The surface this nanobody covers on its target, a bacterial SCP2 domain-containing protein, runs from a set of strands bearing positively charged side chains to loops with acidic residues and a methionine, with helices alongside. Every structure and binding outcome here is a computational prediction, and none comes from an assay.

The target sequence: MADIYTPSWYEEVKVAINKKVSQLKDIPEGKWNLAIEIVGDGMSPYVQDNGERHFLVAIDNGSCLWYKEIASDSDGSEIGKLDYRFRGLASVFDSIAAGVLDPIDAALDGSIKVRGDMRFLLRQADQVQALLEAYAKEVTTDWPKGRPPYGNSVEIDPVGEAVSNA

The starting nanobody: QVQLVESGGGLVQAGGSLRLSCAASGSVKSYWGHGWYRQAPGKQREVVATSTFAGGTRYADSVKGRFTISRDNDKNTVDLQMNNLKPEDTADYYCRAIKFESIDDVDYYWGQGTQVTVSS

Numbering is sequential along each chain, with no antibody scheme applied. At the start, the binder's CDR3 lies across the target's strands and reaches its D41 and D49, while CDR2 sits by the target's G42 and M43. Each mutant is made from the working design, the best so far, and compared with it.

How do D104I and V106Y rate together: do they help, hurt or make no difference? They are predicted to hurt badly. In the starting CDR3, D104 forms salt bridges with the target's R85 and R115, and V106 rests on its R87. The mutant has no reliable pose. Losing the charge is a plausible cause, but this pair cannot separate the two changes.

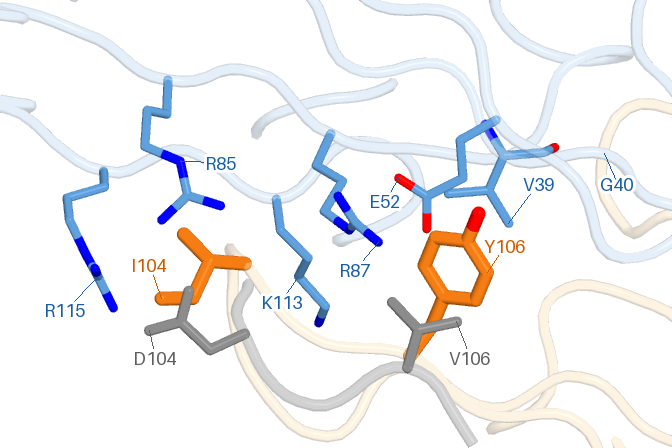
D104I and V106Y overlaid on the earlier pose near target R85, R87 and R115, with old side chains gray, new ones orange and target residues blue. These views use one predicted model apiece and draw its polar contacts as dashes; the text counts only contacts that most of the models share.

Do G55V and V106Y leave affinity intact? Predicted affinity actually rises a great deal. G55 in CDR2 has no steady contact, whereas valine packs against the target's M43, S91 and P149. Y106 keeps the contact with target R87 and adds V39. Both changes plausibly bury more surface, though neither can claim the credit alone, and both enter the working design. Since tyrosine fits here, suspicion for the previous loss falls on D104I.

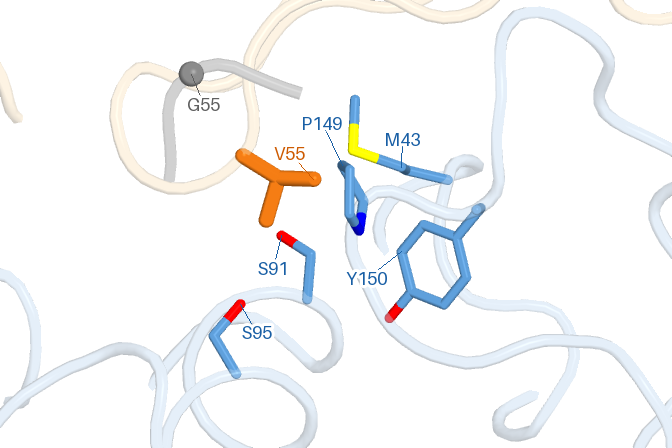
G55V beside target M43, S91 and P149.

Compared with the working design, does a mutant with W32L and T52V bind better? No, predicted binding declines sharply. Before the changes, W32 in CDR1 has no steady partner, while T52 in CDR2 touches target M43 and hydrogen bonds to S91. Afterward the nanobody docks differently, with L32 on the target's M118 and L122, and V52 on its L108 and L122. These contacts belong to another pose and do not reveal which change unsettles the original.

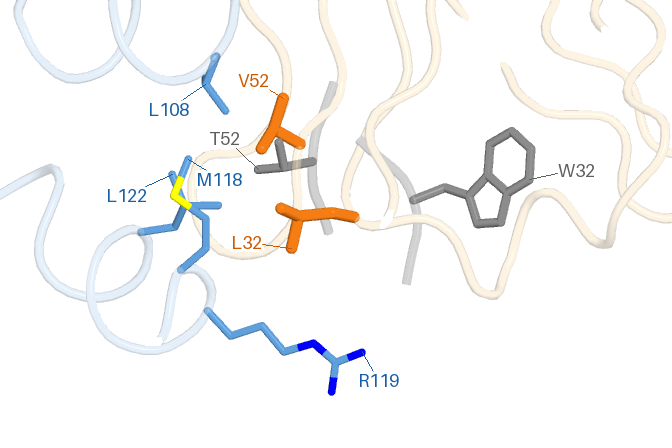
W32L and T52V with target L108, M118 and L122.

What should we expect from A54Y? Probably much weaker binding. The CDR2 alanine only grazes the target's V92 and L101. Tyrosine packs on both, reaches S111 and hydrogen bonds to D109. Elsewhere, the binder's T50 and Y106 gain hydrogen bonds, but T50 loses target M43 and R58 loses target Y150. The ring may pry CDR2 out of its seat, at a cost the new contacts do not repay.

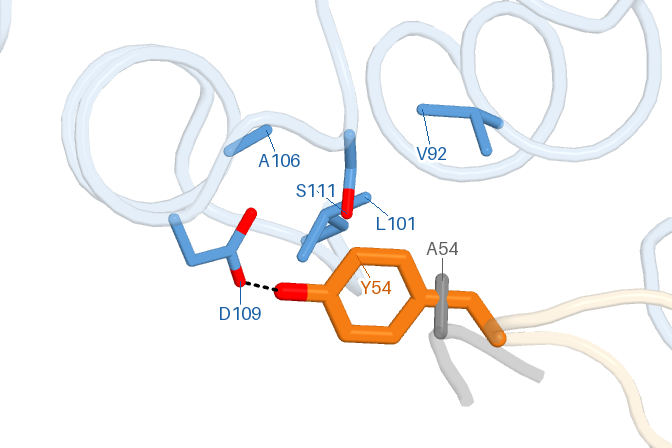
A54Y among target V92, L101, D109 and S111.

Does R96N help, hurt or change nothing? It hurts greatly in the prediction. R96 in CDR3 forms a salt bridge with target D49 and hydrogen bonds to N50 and the backbone of D41. Asparagine is shorter and uncharged, and in the different pose that results it merely brushes the target's L108 and D109. The arginine's reach and charge seem to anchor the binder on these acidic loops.

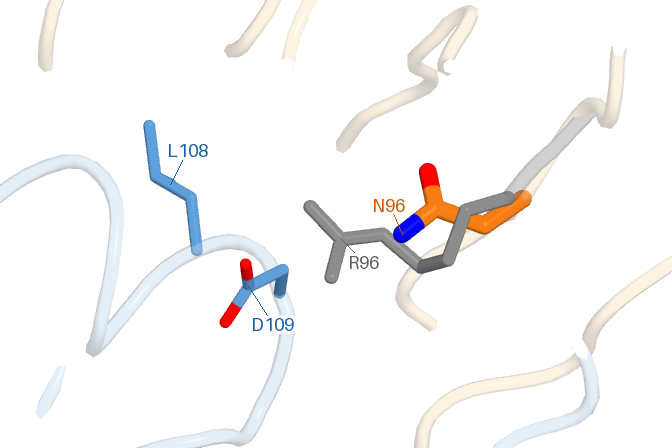
R96N with target L108 and D109.

Is affinity preserved with V55I? No, predicted affinity drops steeply. The binder's valine sits against the target's M43, S91 and P149, while the isoleucine mutant finds no dependable pose. The two differ by a single carbon, so the space may be tight, although no trustworthy structure shows a clash.

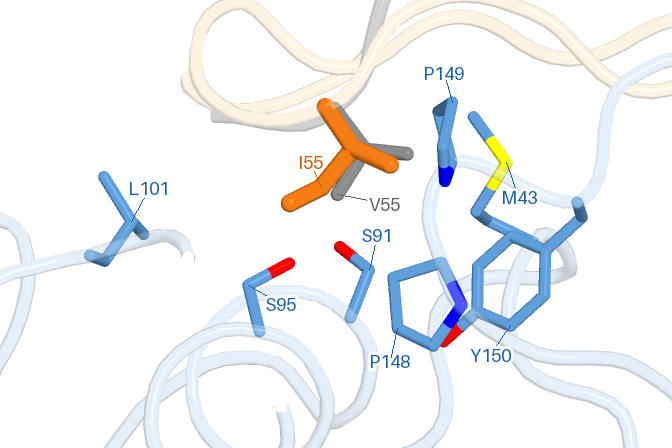
V55I near target M43, S91 and P149.

Do G33A and I103T improve on the working design? No, computed binding is far worse. Position 33 in CDR1 skims target L89 with either residue. I103 in CDR3 lies on the target's R85, R87, K113, V114 and R115, but threonine keeps only a faint touch on R115. The binder's T50 also loses target M43, and T52 its hydrogen bond to S91. The lost isoleucine packing is the likelier cause, though the changes come together.

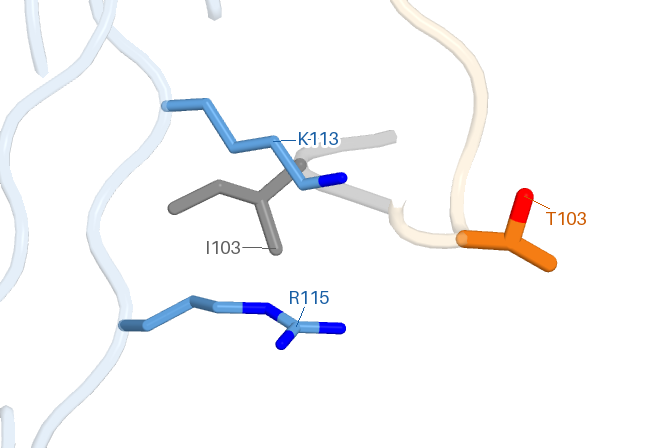
I103T beside target K113 and R115.

What is the likely result of F53L with A54Y? Probably a large loss of binding. F53 in CDR2 lightly touches the target's D109 and S111, and leucine retains only S111. Y54 again packs on target V92, L101 and S111, now hydrogen bonding to both D109 and S111, and the binder's T50 again loses M43. Shrinking the neighbor does not rescue the tyrosine.

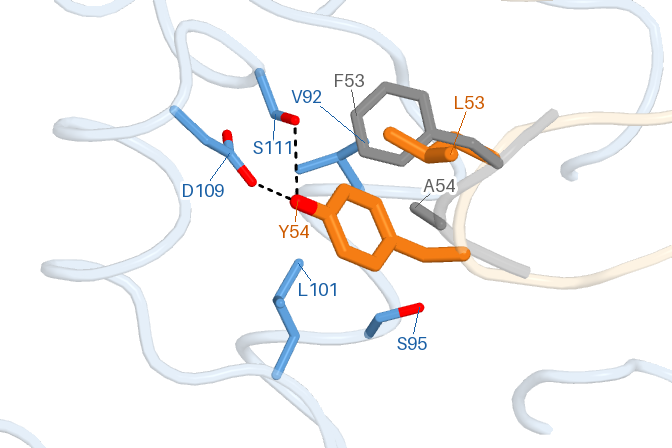
F53L and A54Y near target V92, L101, D109 and S111.

How should we rate F53L with D104I? The pair is predicted to hurt severely. It alters a light contact with the target's D109 and S111 and removes the charge that pairs with its R85 and R115. No convincing pose emerges. D104I is again the suspect, but the effect of F53L by itself remains unknown.

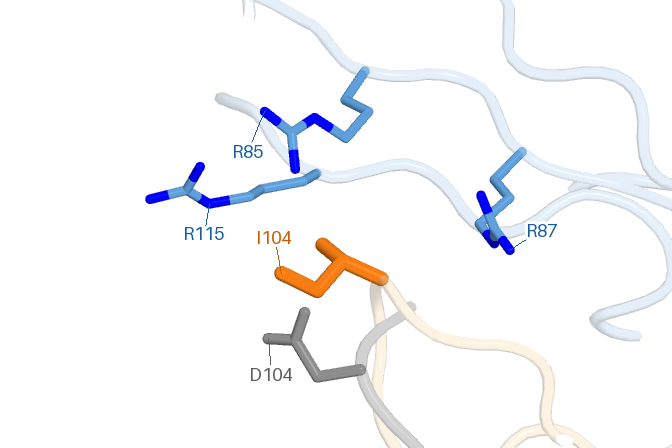
D104I near target R85, R87 and R115.

Does affinity survive R96N with Y108V? No, predicted affinity falls. R96 gives up its hold on the target's D41, D49 and N50, and the binder's Y108 its packing on N50 and hydrogen bond to the G40 backbone. In a different pose, N96 bonds to the backbone of target L108, and V108 packs on D109 and G110. The loss is milder than with R96N alone, but with the binder relocated, that says little about valine at the original site.

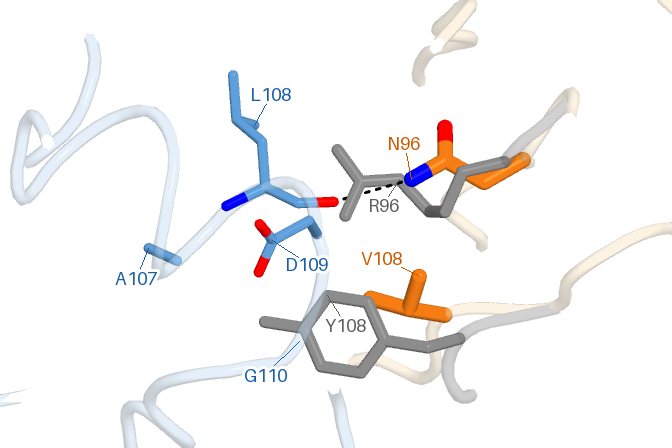
R96N and Y108V with target L108, D109 and G110.

Does D104I on its own bind better than the working design? No, predicted binding declines heavily. The salt bridges to target R85 and R115 give way to no settled pose at all. This isolates a change that could account for both earlier losses involving it, probably because a hydrocarbon side chain cannot offset the arginines' charge.

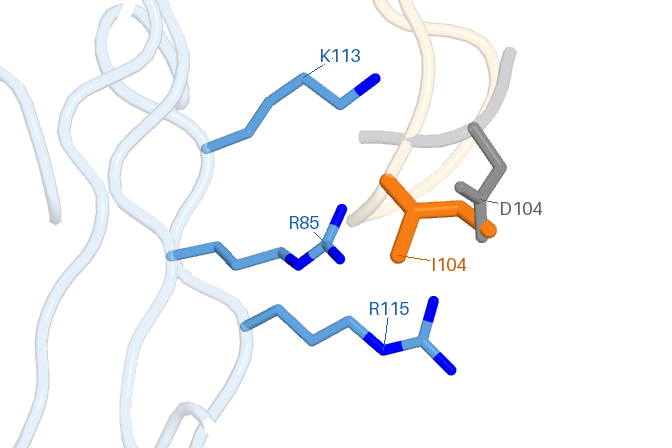
D104I beside target R85, K113 and R115.

What can we expect from I103T alone? Probably far poorer binding. With isoleucine's broad contact across the target's strands removed, the model cannot place the binder with confidence. Arginine and lysine have long hydrocarbon stems beneath their charged tips, and the target's R85, R87, K113 and R115 seem to offer a nonpolar bed that the smaller, polar threonine fills poorly.

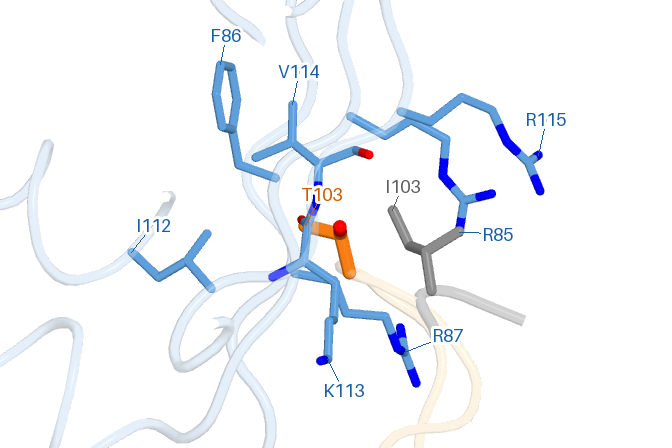
I103T overlaid on the earlier pose, among target R85, R87, K113, V114 and R115.

Is T52V alone helpful, harmful or neutral? It is predicted to help. Valine has nearly threonine's shape, with a methyl in place of the hydroxyl. It gives up the hydrogen bond to target S91, keeps M43, and adds packing on D41 and L89. Nonpolar contact appears to be worth more here than that bond, and V52 joins the working design. The earlier loss with this change therefore points to W32L, or to the combination.

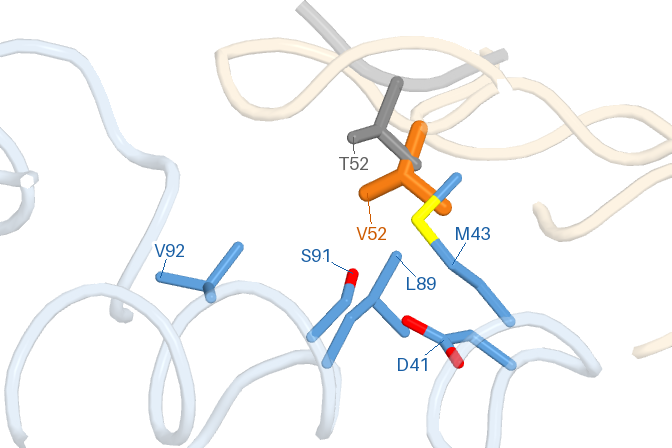
T52V among target D41, M43, L89 and S91.

Does T50Y leave affinity intact? No, computed affinity drops a long way. T50 in CDR2 lies against the target's G42 and M43. Tyrosine touches D41 instead, and the binder's R58 loses target Y150. A glycine lets a partner come close to the backbone, and the large ring probably prevents that approach.

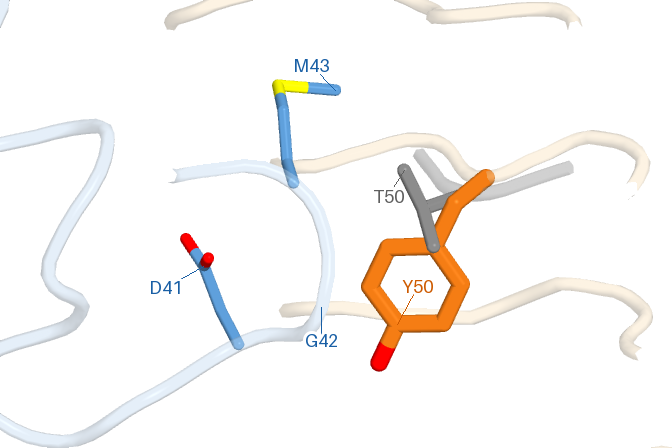
T50Y by target D41, G42 and M43.

Is binding improved by G56N? No, it is predicted to decline greatly. Both residues only brush target M43, but the pose shifts. The binder's T50 loses its packing on M43, R58 its hydrogen bond to the M43 backbone, and F100 its contact with target G88. Glycine may give CDR2 a shape or closeness that asparagine disturbs.

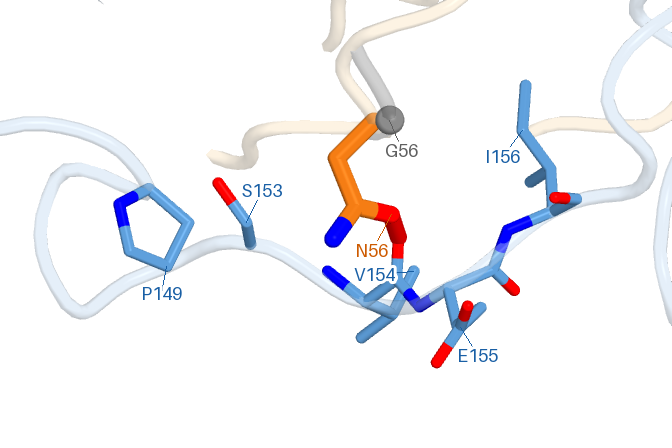
G56N near target P149, S153, V154 and E155.

What is the outlook for D104E? Probably unchanged binding. The longer glutamate keeps the salt bridge with target R115 and loses the one with R85 as the pose shifts. Set beside D104I, this suggests that a negative charge matters more than holding both arginines. The working design keeps aspartate.

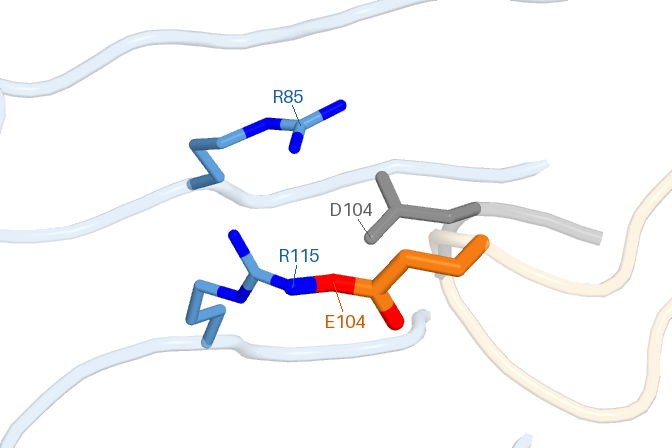
D104E with target R85 and R115.

Does T57D help, hurt or make no difference? It is neutral in the prediction. This CDR2 threonine grazes the target's M43 and S153, and aspartate grazes M43 and N152. Neither engages firmly, which probably explains why the added charge is tolerated. Threonine stays.

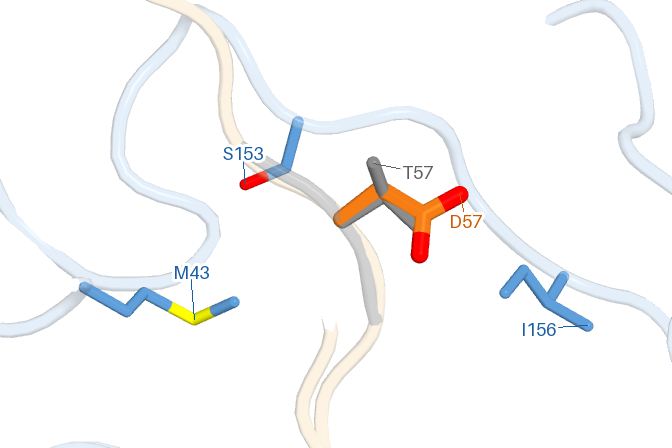
T57D near target M43, S153 and I156.

Does affinity hold up with V52F and R58H? No, predicted affinity plunges. The binder's V52 packs on the target's D41, M43 and L89, while R58 hydrogen bonds to the M43 backbone and lies against M43, Y150 and N152. The mutant has no credible pose. Phenylalanine may be too bulky, or histidine too short, and the pair does not tell us which.

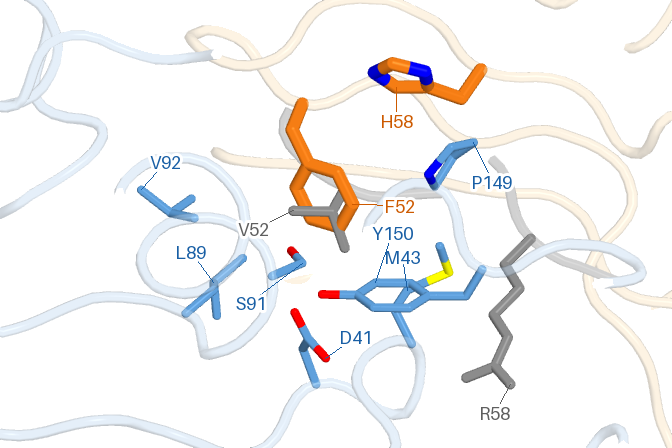
V52F and R58H near target D41, M43, L89 and Y150.

The best design overall carries T52V, G55V and V106Y. It is predicted to bind far better than the starting nanobody, and its modelled interface is moderately confident.

Its sequence: QVQLVESGGGLVQAGGSLRLSCAASGSVKSYWGHGWYRQAPGKQREVVATSVFAVGTRYADSVKGRFTISRDNDKNTVDLQMNNLKPEDTADYYCRAIKFESIDDYDYYWGQGTQVTVSS

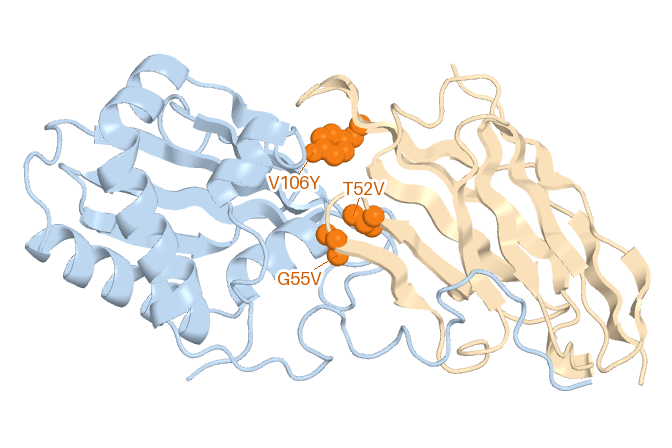
The whole final complex, with the target pale blue, the binder pale orange and side chains that differ from the start as orange spheres.

So what does this target want from a binder? On its basic strands, the predictions favor a hydrophobic isoleucine at binder position 103 and an acid, aspartate or glutamate, at 104. Tyrosine at 106 fits against the target's V39 and R87, though its benefit appears only together with G55V. On the acidic loops, they favor a long, positive arginine at binder position 96, paired with target D49.

Around the target's M43, the predictions favor compact side chains: threonine at binder position 50, valine at 52 and 55, alanine at 54 and glycine at 56. Position 57 tolerates threonine or aspartate. The binder's W32, R58 and Y108 are sensible to keep, though each is changed only as part of a pair. The things to avoid are removing the charge at 96 or 104, making 103 small and polar, and crowding CDR2, where even a side chain that gains contacts can lower predicted binding.